# Nanobody design against a Variovorax DUF3658 protein

Target, a DUF3658 domain-containing protein from Variovorax: MPRRCKVFGRIWPEADVHPGHASWGFRTMTDNDTFDTELSPAEREQVARLPESDLALIDAALLSQVTGQWRKVARVVGMAMLSMPDHTEDVPDAFFARRVALLVESGRLESQGDLRRMRFSEVRWRSA

Starting nanobody: EVQLVESGGGLVQAGGSLRLSCVASGITLRNRITAWYRQPPGNERDWVATIFRRFTFYADSVKGRFTVSRDNAKNTLYLQMNSLEPEDTATYYCWDKKSNIWGQGTLVTVSS

Backbone model:
């Protein structure tokens, strides 16, 4: 299949486009304990069974979406998930967001904003 | 058997709005990477928008005018098209990445 595969490279991650109107702060300020990185008990059990090879694939996909410029974590997560193989399709986006936080903690990435809220945080490569 | 059925196409004046639907069977859309494409008369199929989980992505030509959404209870994908222009005239298709199944399409004609 010729050039159609490149069409996805123009994807712009805008999670939930409609809250861009004046419902400003509404979803992010309704519950201080509700974060994009939270996993349900079933999701926690699911991700606990992921082999190290899948964790490596997830981290590689996340890192492939990072540049030297600040980028929204939601964009990094969404684009990384689009590149993942089908057997990982049920891995929740909250887990990808947790992996981003781990990559920041480990010194691979710089961050600004609240990493627990994907639309309100950004990452970039850490300067050598 | 995976099946996608588009509907909601028709004739609309420039500046108007139209909402397309894509009903899925044989798969559950909730966690699927699904997309809208369009094929203008005599041209190749062009990507329009993608949705999966909480993420949406749009081609530059439709950003700000089109909104993709999903109703998990109805297993239905939607494309809300506002501020339609004659160049939006095309057959619109929905697509499921994992199965690589396309719908049969719904024709949208935008008259000036």
């Amino acid at each position: 299949m010729p050039r159609r595969c490149k069409v996805f490279g123009r994807i712009w991650p805008e999670a939930d486009v409609h809250p861009g109107h004046a419902s400003w702060g509404f979803r992010t300020m309704t519950d201080n304990d509700t974060f994009d990185t939270e996993l349900s008990p079933a999701e926690r059990e699911q991700v606990a069974r992921l082999p190290e090879s899948d964790l490596a694939l997830i981290d590689a996909a996340l890192l492939s979406q990072v540049t030297g410029q600040w980028r929204k974590v939601a964009r990094v997560v969404g684009m990384a998930m689009l590149s993942m193989p089908d057997h990982t399709e049920d891995v929740p986006d909250a887990f990808f967001a947790r992996r981003v936080a781990l990559l920041v903690e480990s010194g691979r990435l710089e961050s600004q904003g609240d990493l627990r809220r994907m639309r309100f945080s950004e990452v970039r490569w850490r300067s050598a | 058997e995976v099946q996608l059925v588009e509907s909601g196409g028709g004739l609309v004046q420039a500046g108007g709005s139209l909402r397309l639907s894509c009903v899925a069977s044989g798969i559950t859309l909730r966690n699927r990477i699904t997309a809208w494409y369009r094929q203008p008369p005599g041209n190749e199929r062009d990507w329009v928008a993608t949705i999966f989980r909480r993420f949406t992505f749009y081609a530059d030509s439709v950003k700000g005018r089109f909104t993709v959404s999903r109703d998990n209870a109805k297993n239905t994908l939607y494309l809300q098209m506002n501020s339609l222009e004659p160049e939006d005239t095309a057959t619109y298709y929905c697509w499921d990445k994992k199965s690589n199944i396309w719908g049969q399409g719904t024709l949208v004609t935008v008259s000036s």

The site combines a hydrophobic helical surface, from target Ala74 to Leu82, with an acidic stretch carrying Asp86, Glu89, Asp90 and Asp93. Target Asp36 also takes part. The binder approaches mainly through CDR2, with further contacts from CDR1 and CDR3. Numbering is sequential along each chain.

All structures here are modeled, and the effects on binding are estimates that no experiment has tested. Each variant is compared with the working design, the best one up to that point.

## The CDR3 base and the CDR2 face

Changing Trp95 to Val in CDR3 is predicted to be harmful. Neither side chain keeps a steady contact with the target, but the binder shifts. Its Arg53 and Lys97 lose hydrogen bonds to the backbones of target Asp90 and Leu82, respectively, and its Lys98 leaves target Asp86. The large ring may help position the binding loops.

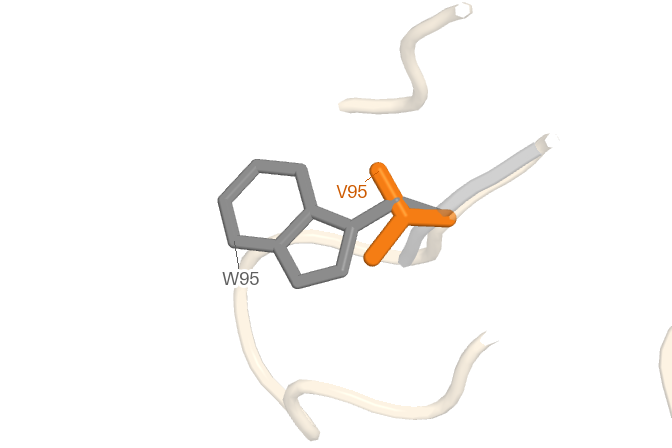
Trp95 to Val, with the old binder overlaid on the new pose and no target residue near enough to draw; close-ups show old side chains in gray, new ones in orange and target residues in blue. The close-ups each come from a single predicted structure, whose polar contacts are dashed; the discussion ignores those that don't recur across predictions.

A variant combining Phe55 to Tyr and Tyr58 to Arg in CDR2 is predicted to bind far more weakly. Binder Phe55 originally rests against target Ala74, Val77, Gly78 and Asp93, while binder Tyr58 has no consistent partner. The variant cannot be placed reliably, and the effects of its edits cannot be separated.

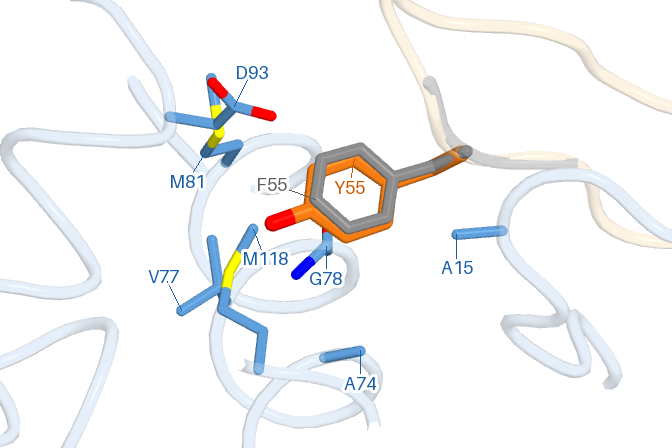
Phe55 to Tyr, overlaid on the earlier pose beside target Ala74, Val77, Gly78 and Asp93.

Together, Asn31 to Asp in CDR1 and Arg54 to Asp in CDR2 are predicted to be very harmful. Binder Asn31 only grazes target Glu89 and Asp90, whereas Arg54 forms salt bridges with target Asp36 and Asp93. The variant binds in a different pose, with neither aspartate engaged. Repulsion from the acidic surface is a plausible cause, though either edit could contribute.

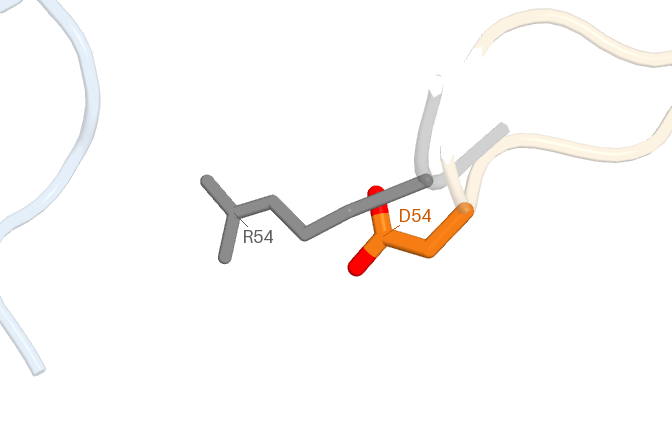
Arg54 to Asp, with the old binder overlaid on the new pose and no target residue within drawing range.

With Phe55 to Ser, the nanobody is predicted to bind much more weakly. No dependable pose emerges. A small polar side chain probably cannot replace the ring that covers target Ala74, Val77 and Gly78.

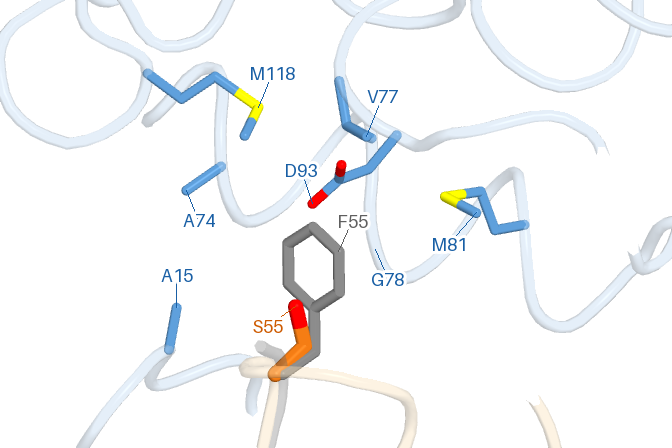
Phe55 to Ser, overlaid on the earlier pose near target Ala74, Val77, Gly78 and Asp93.

## The target helix and its acidic neighbors

Lys97 to Arg in CDR3 is predicted to be helpful, and this variant replaces the start as the working design. The lysine donates a hydrogen bond to the backbone of target Leu82. Arginine keeps it, adds another to the backbone of target Met84, forms a salt bridge with Asp86 and lies against Phe8. Its broad guanidinium group seems suited to reaching several acceptors where the helix ends. As the pose adjusts, binder Ile33 meets target Glu89 and binder Lys98 leaves target Asp86.

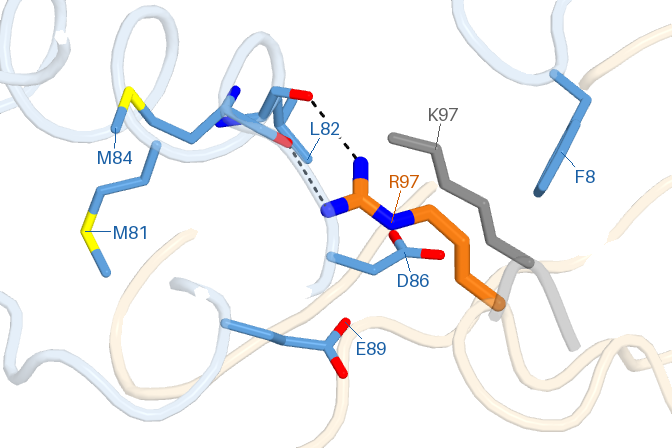
Lys97 to Arg, with target Phe8, Leu82, Met84 and Asp86.

The CDR2 edit Phe57 to Ser is predicted to be very harmful. The phenyl ring covers target Gly78, Met79 and Leu82, and without it the binder has no reliable placement. Glycine leaves room for a ring to lie close to a helix, and serine likely leaves that space unfilled.

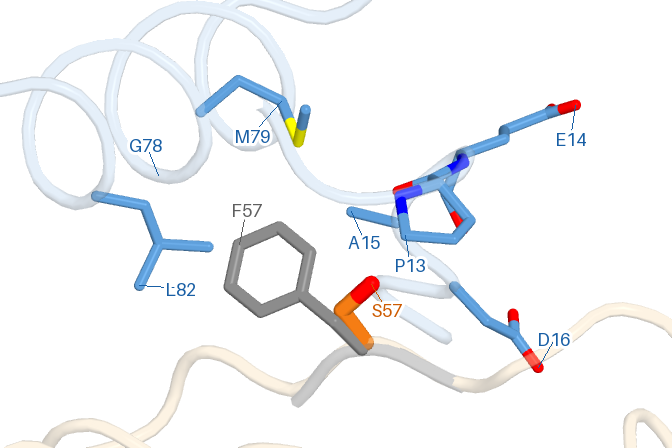
Phe57 to Ser, overlaid on the earlier pose by target Gly78, Met79 and Leu82.

Changing Arg54 to Tyr gives a variant predicted to bind far more weakly. In the working design, the arginine lies along target Arg27 and Met29 and pairs with Asp36 and Asp93. The variant's pose is uncertain, but the result suggests that bulk and a hydroxyl cannot stand in for positive charge.

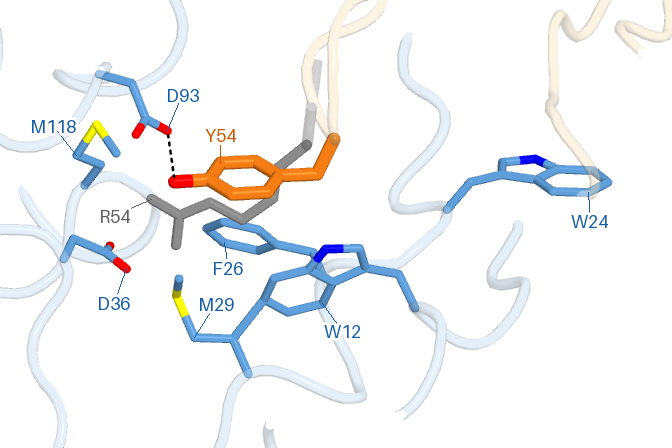
Arg54 to Tyr, with target Phe26, Met29, Asp36 and Asp93.

With Lys98 to Arg in CDR3, the nanobody is predicted to bind more tightly, and the edit is carried forward. In the current pose, both side chains rest on target Glu89 and form a salt bridge with Asp90. These unchanged contacts do not explain the gain.

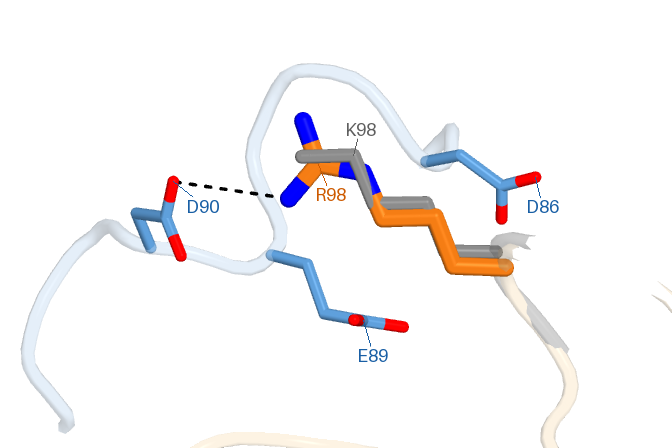
Lys98 to Arg, with target Asp86, Glu89 and Asp90.

## CDR1 and CDR2 around target Glu89 and Asp93

Arg54 to Thr is predicted to be very harmful. The salt bridges to target Asp36 and Asp93 disappear, and in a shifted pose the threonine hydrogen-bonds to target Arg119. The new bonds appear to be a poor exchange for the charge pairing.

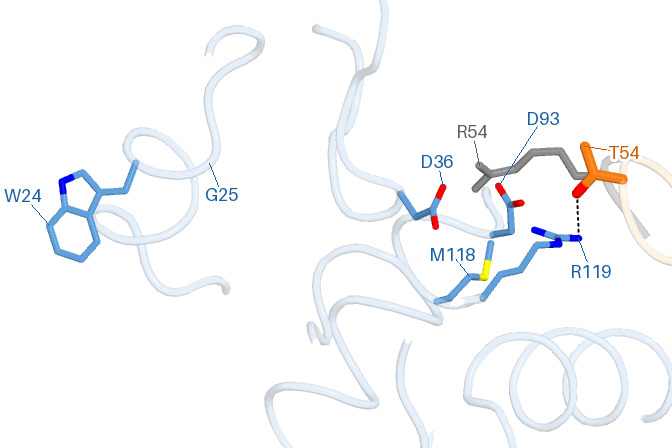
Arg54 to Thr, with target Asp36, Asp93 and Arg119.

The CDR1 variant Arg32 to Ser is predicted to bind more weakly. Either residue only brushes target Glu89, so direct contacts offer no explanation. Arginine may provide longer-range attraction to the acidic loop or support the shape of CDR1.

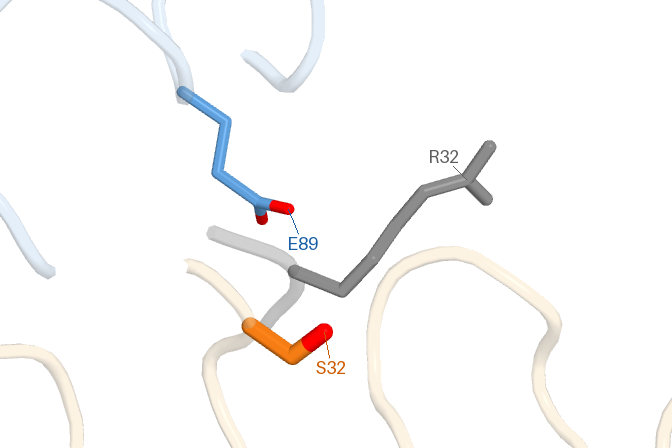
Arg32 to Ser, beside target Glu89.

In CDR2, Arg53 to Lys is predicted to be harmful. Arginine hydrogen-bonds to the backbones of target Glu89, Asp90 and Val91 and leans on Asp93. Of those hydrogen bonds, lysine keeps only the one to Glu89, while touching target Met81 and Asp93. The pose shifts, bringing binder Arg54 against target Arg27. Since charge is preserved, the loss probably reflects arginine's wider spread of hydrogen-bond donors.

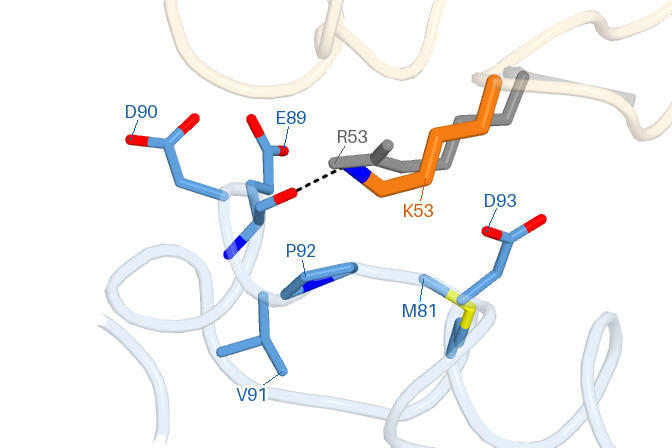
Arg53 to Lys, with target Met81, Glu89, Asp90, Val91 and Asp93.

With Arg53 to Ile, the nanobody is predicted to bind much more weakly. Isoleucine's side chain cannot hydrogen-bond to the loop backbone and makes only glancing contact with target Arg27, Met81 and Asp93. Binder Phe55 also loses contact with target Met118. Removing both charge and donors may explain why this costs more than lysine does.

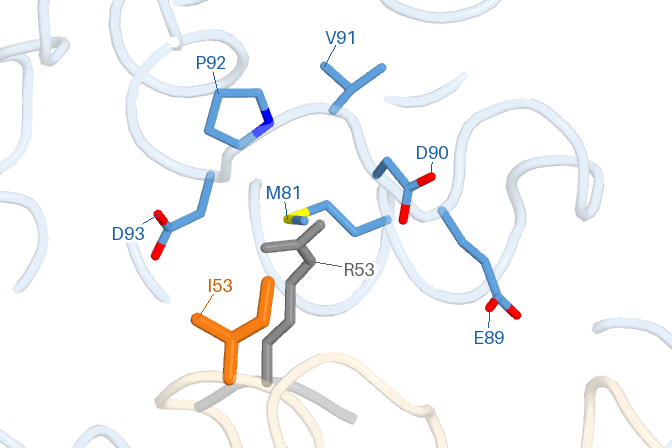
Arg53 to Ile, with target Met81 and the stretch from Glu89 to Asp93.

The edit Arg54 to Asn is predicted to be very harmful. Asparagine finds no lasting partner. The binder shifts, and its Arg53 gains a salt bridge with target Asp93 while losing the hydrogen bond to the backbone of target Glu89. Aspartate, tyrosine, threonine and asparagine all lack the positive charge that position 54 appears to need.

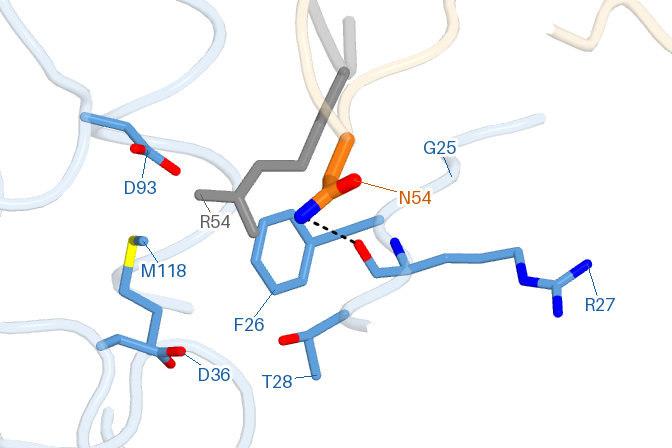
Arg54 to Asn, with target Arg27, Asp36 and Asp93.

A variant carrying Phe55 to Tyr alone is predicted to bind more weakly. The ring stays on target Gly78 and Asp93, gains Phe26 and hydrogen-bonds to Asp93, but it leaves Ala74, Val77 and Met118. Binder Arg54 meets target Arg27 in the shifted pose. Accommodating the hydroxyl seems to cost more in hydrophobic packing than its bond returns.

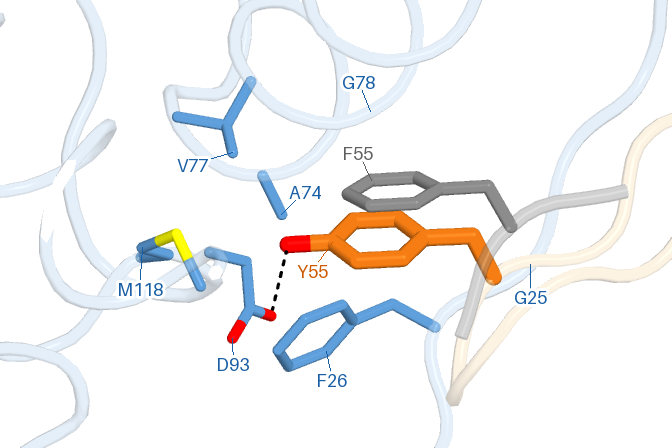
Phe55 to Tyr, with target Phe26, Ala74, Val77, Asp93 and Met118.

## CDR3 beside target Asp86

Pairing Arg98 to Val with Asn100 to Arg is predicted to be helpful, and both edits enter the working design. Valine stays against target Glu89 but gives up the salt bridge with Asp90. Binder position 100 trades contact with target Arg3 for a salt bridge with Asp86. The pose also shifts, setting binder Arg54 against target Arg27. The positive charge may be better placed at 100, but neither edit is tested alone.

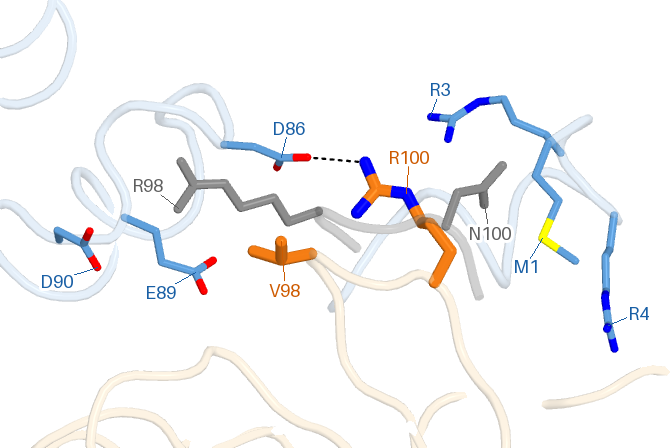
Arg98 to Val and Asn100 to Arg, with target Arg3, Asp86, Glu89 and Asp90.

With Asn31 to His and Arg100 to Glu, the nanobody is predicted to bind more weakly, so neither edit is kept. Binder position 31 remains at the fringe, skimming target Glu89 and now Asp90. Glutamate at 100 loses the salt bridge to target Asp86. Elsewhere, binder Arg97 loses a salt bridge to target Glu89 and binder Trp47 leaves target Pro13, while binder Phe57 and Val98 gain contact with target Trp12 and Asp86, respectively. Charge reversal beside the acidic loop is a likely cause, although this variant does not isolate it.

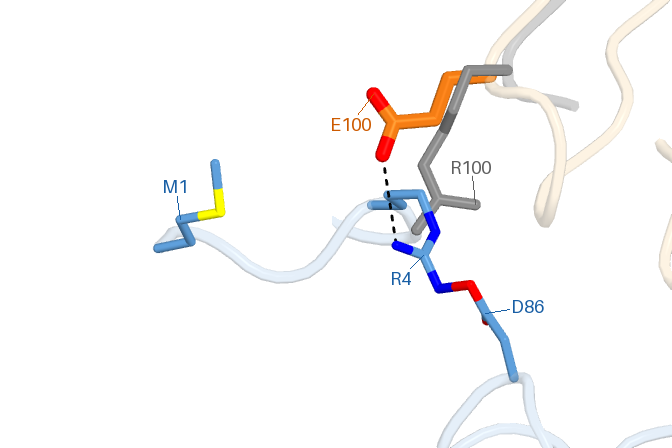
Arg100 to Glu, with target Met1, Arg4 and Asp86.

## The whole interface

The best design differs from the start by Lys97 to Arg, Lys98 to Val and Asn100 to Arg. It is predicted to bind far more tightly than the starting nanobody, and its interface is modeled with confidence.

Final sequence: EVQLVESGGGLVQAGGSLRLSCVASGITLRNRITAWYRQPPGNERDWVATIFRRFTFYADSVKGRFTVSRDNAKNTLYLQMNSLEPEDTATYYCWDRVSRIWGQGTLVTVSS

In this model, binder Arg54, Thr56 and Tyr58 form backbone-to-backbone hydrogen bonds with target Arg27, Gly25 and Ser23, respectively. Binder Trp95 touches target Ile11. The framework also participates: its Trp47 covers target Ile11, Trp12 and Pro13, and its Arg45 and Trp102 meet target Phe8.

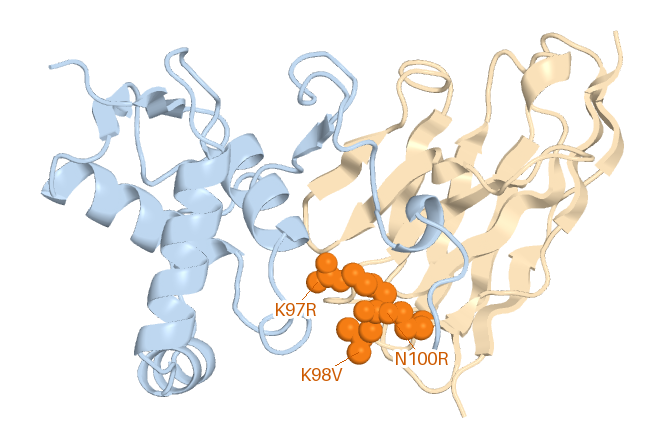
The final complex, with the target in pale blue, the binder in pale orange and side chains that differ from the start as orange spheres.

The predictions favor a binder that lays aromatic rings on the target helix and presents arginines to the neighboring acids and backbone carbonyls. CDR2 carries the core: Phe55 and Phe57 cover the surface around target Gly78, Arg54 pairs with target Asp36 and Asp93, and Arg53 bonds to the loop backbone around target Asp90. In CDR3, they favor arginine at 97 and the combination of Val98 with Arg100, which together put positive charge beside target Asp86.

They also favor keeping binder Trp95 and Arg32, despite their sparse contacts. The changes they weigh against are shrinking either phenylalanine to serine, adding a hydroxyl to the ring at 55, replacing arginine at 53 or 54 (even with lysine at 53), and introducing acidic side chains opposite the target's acidic surface.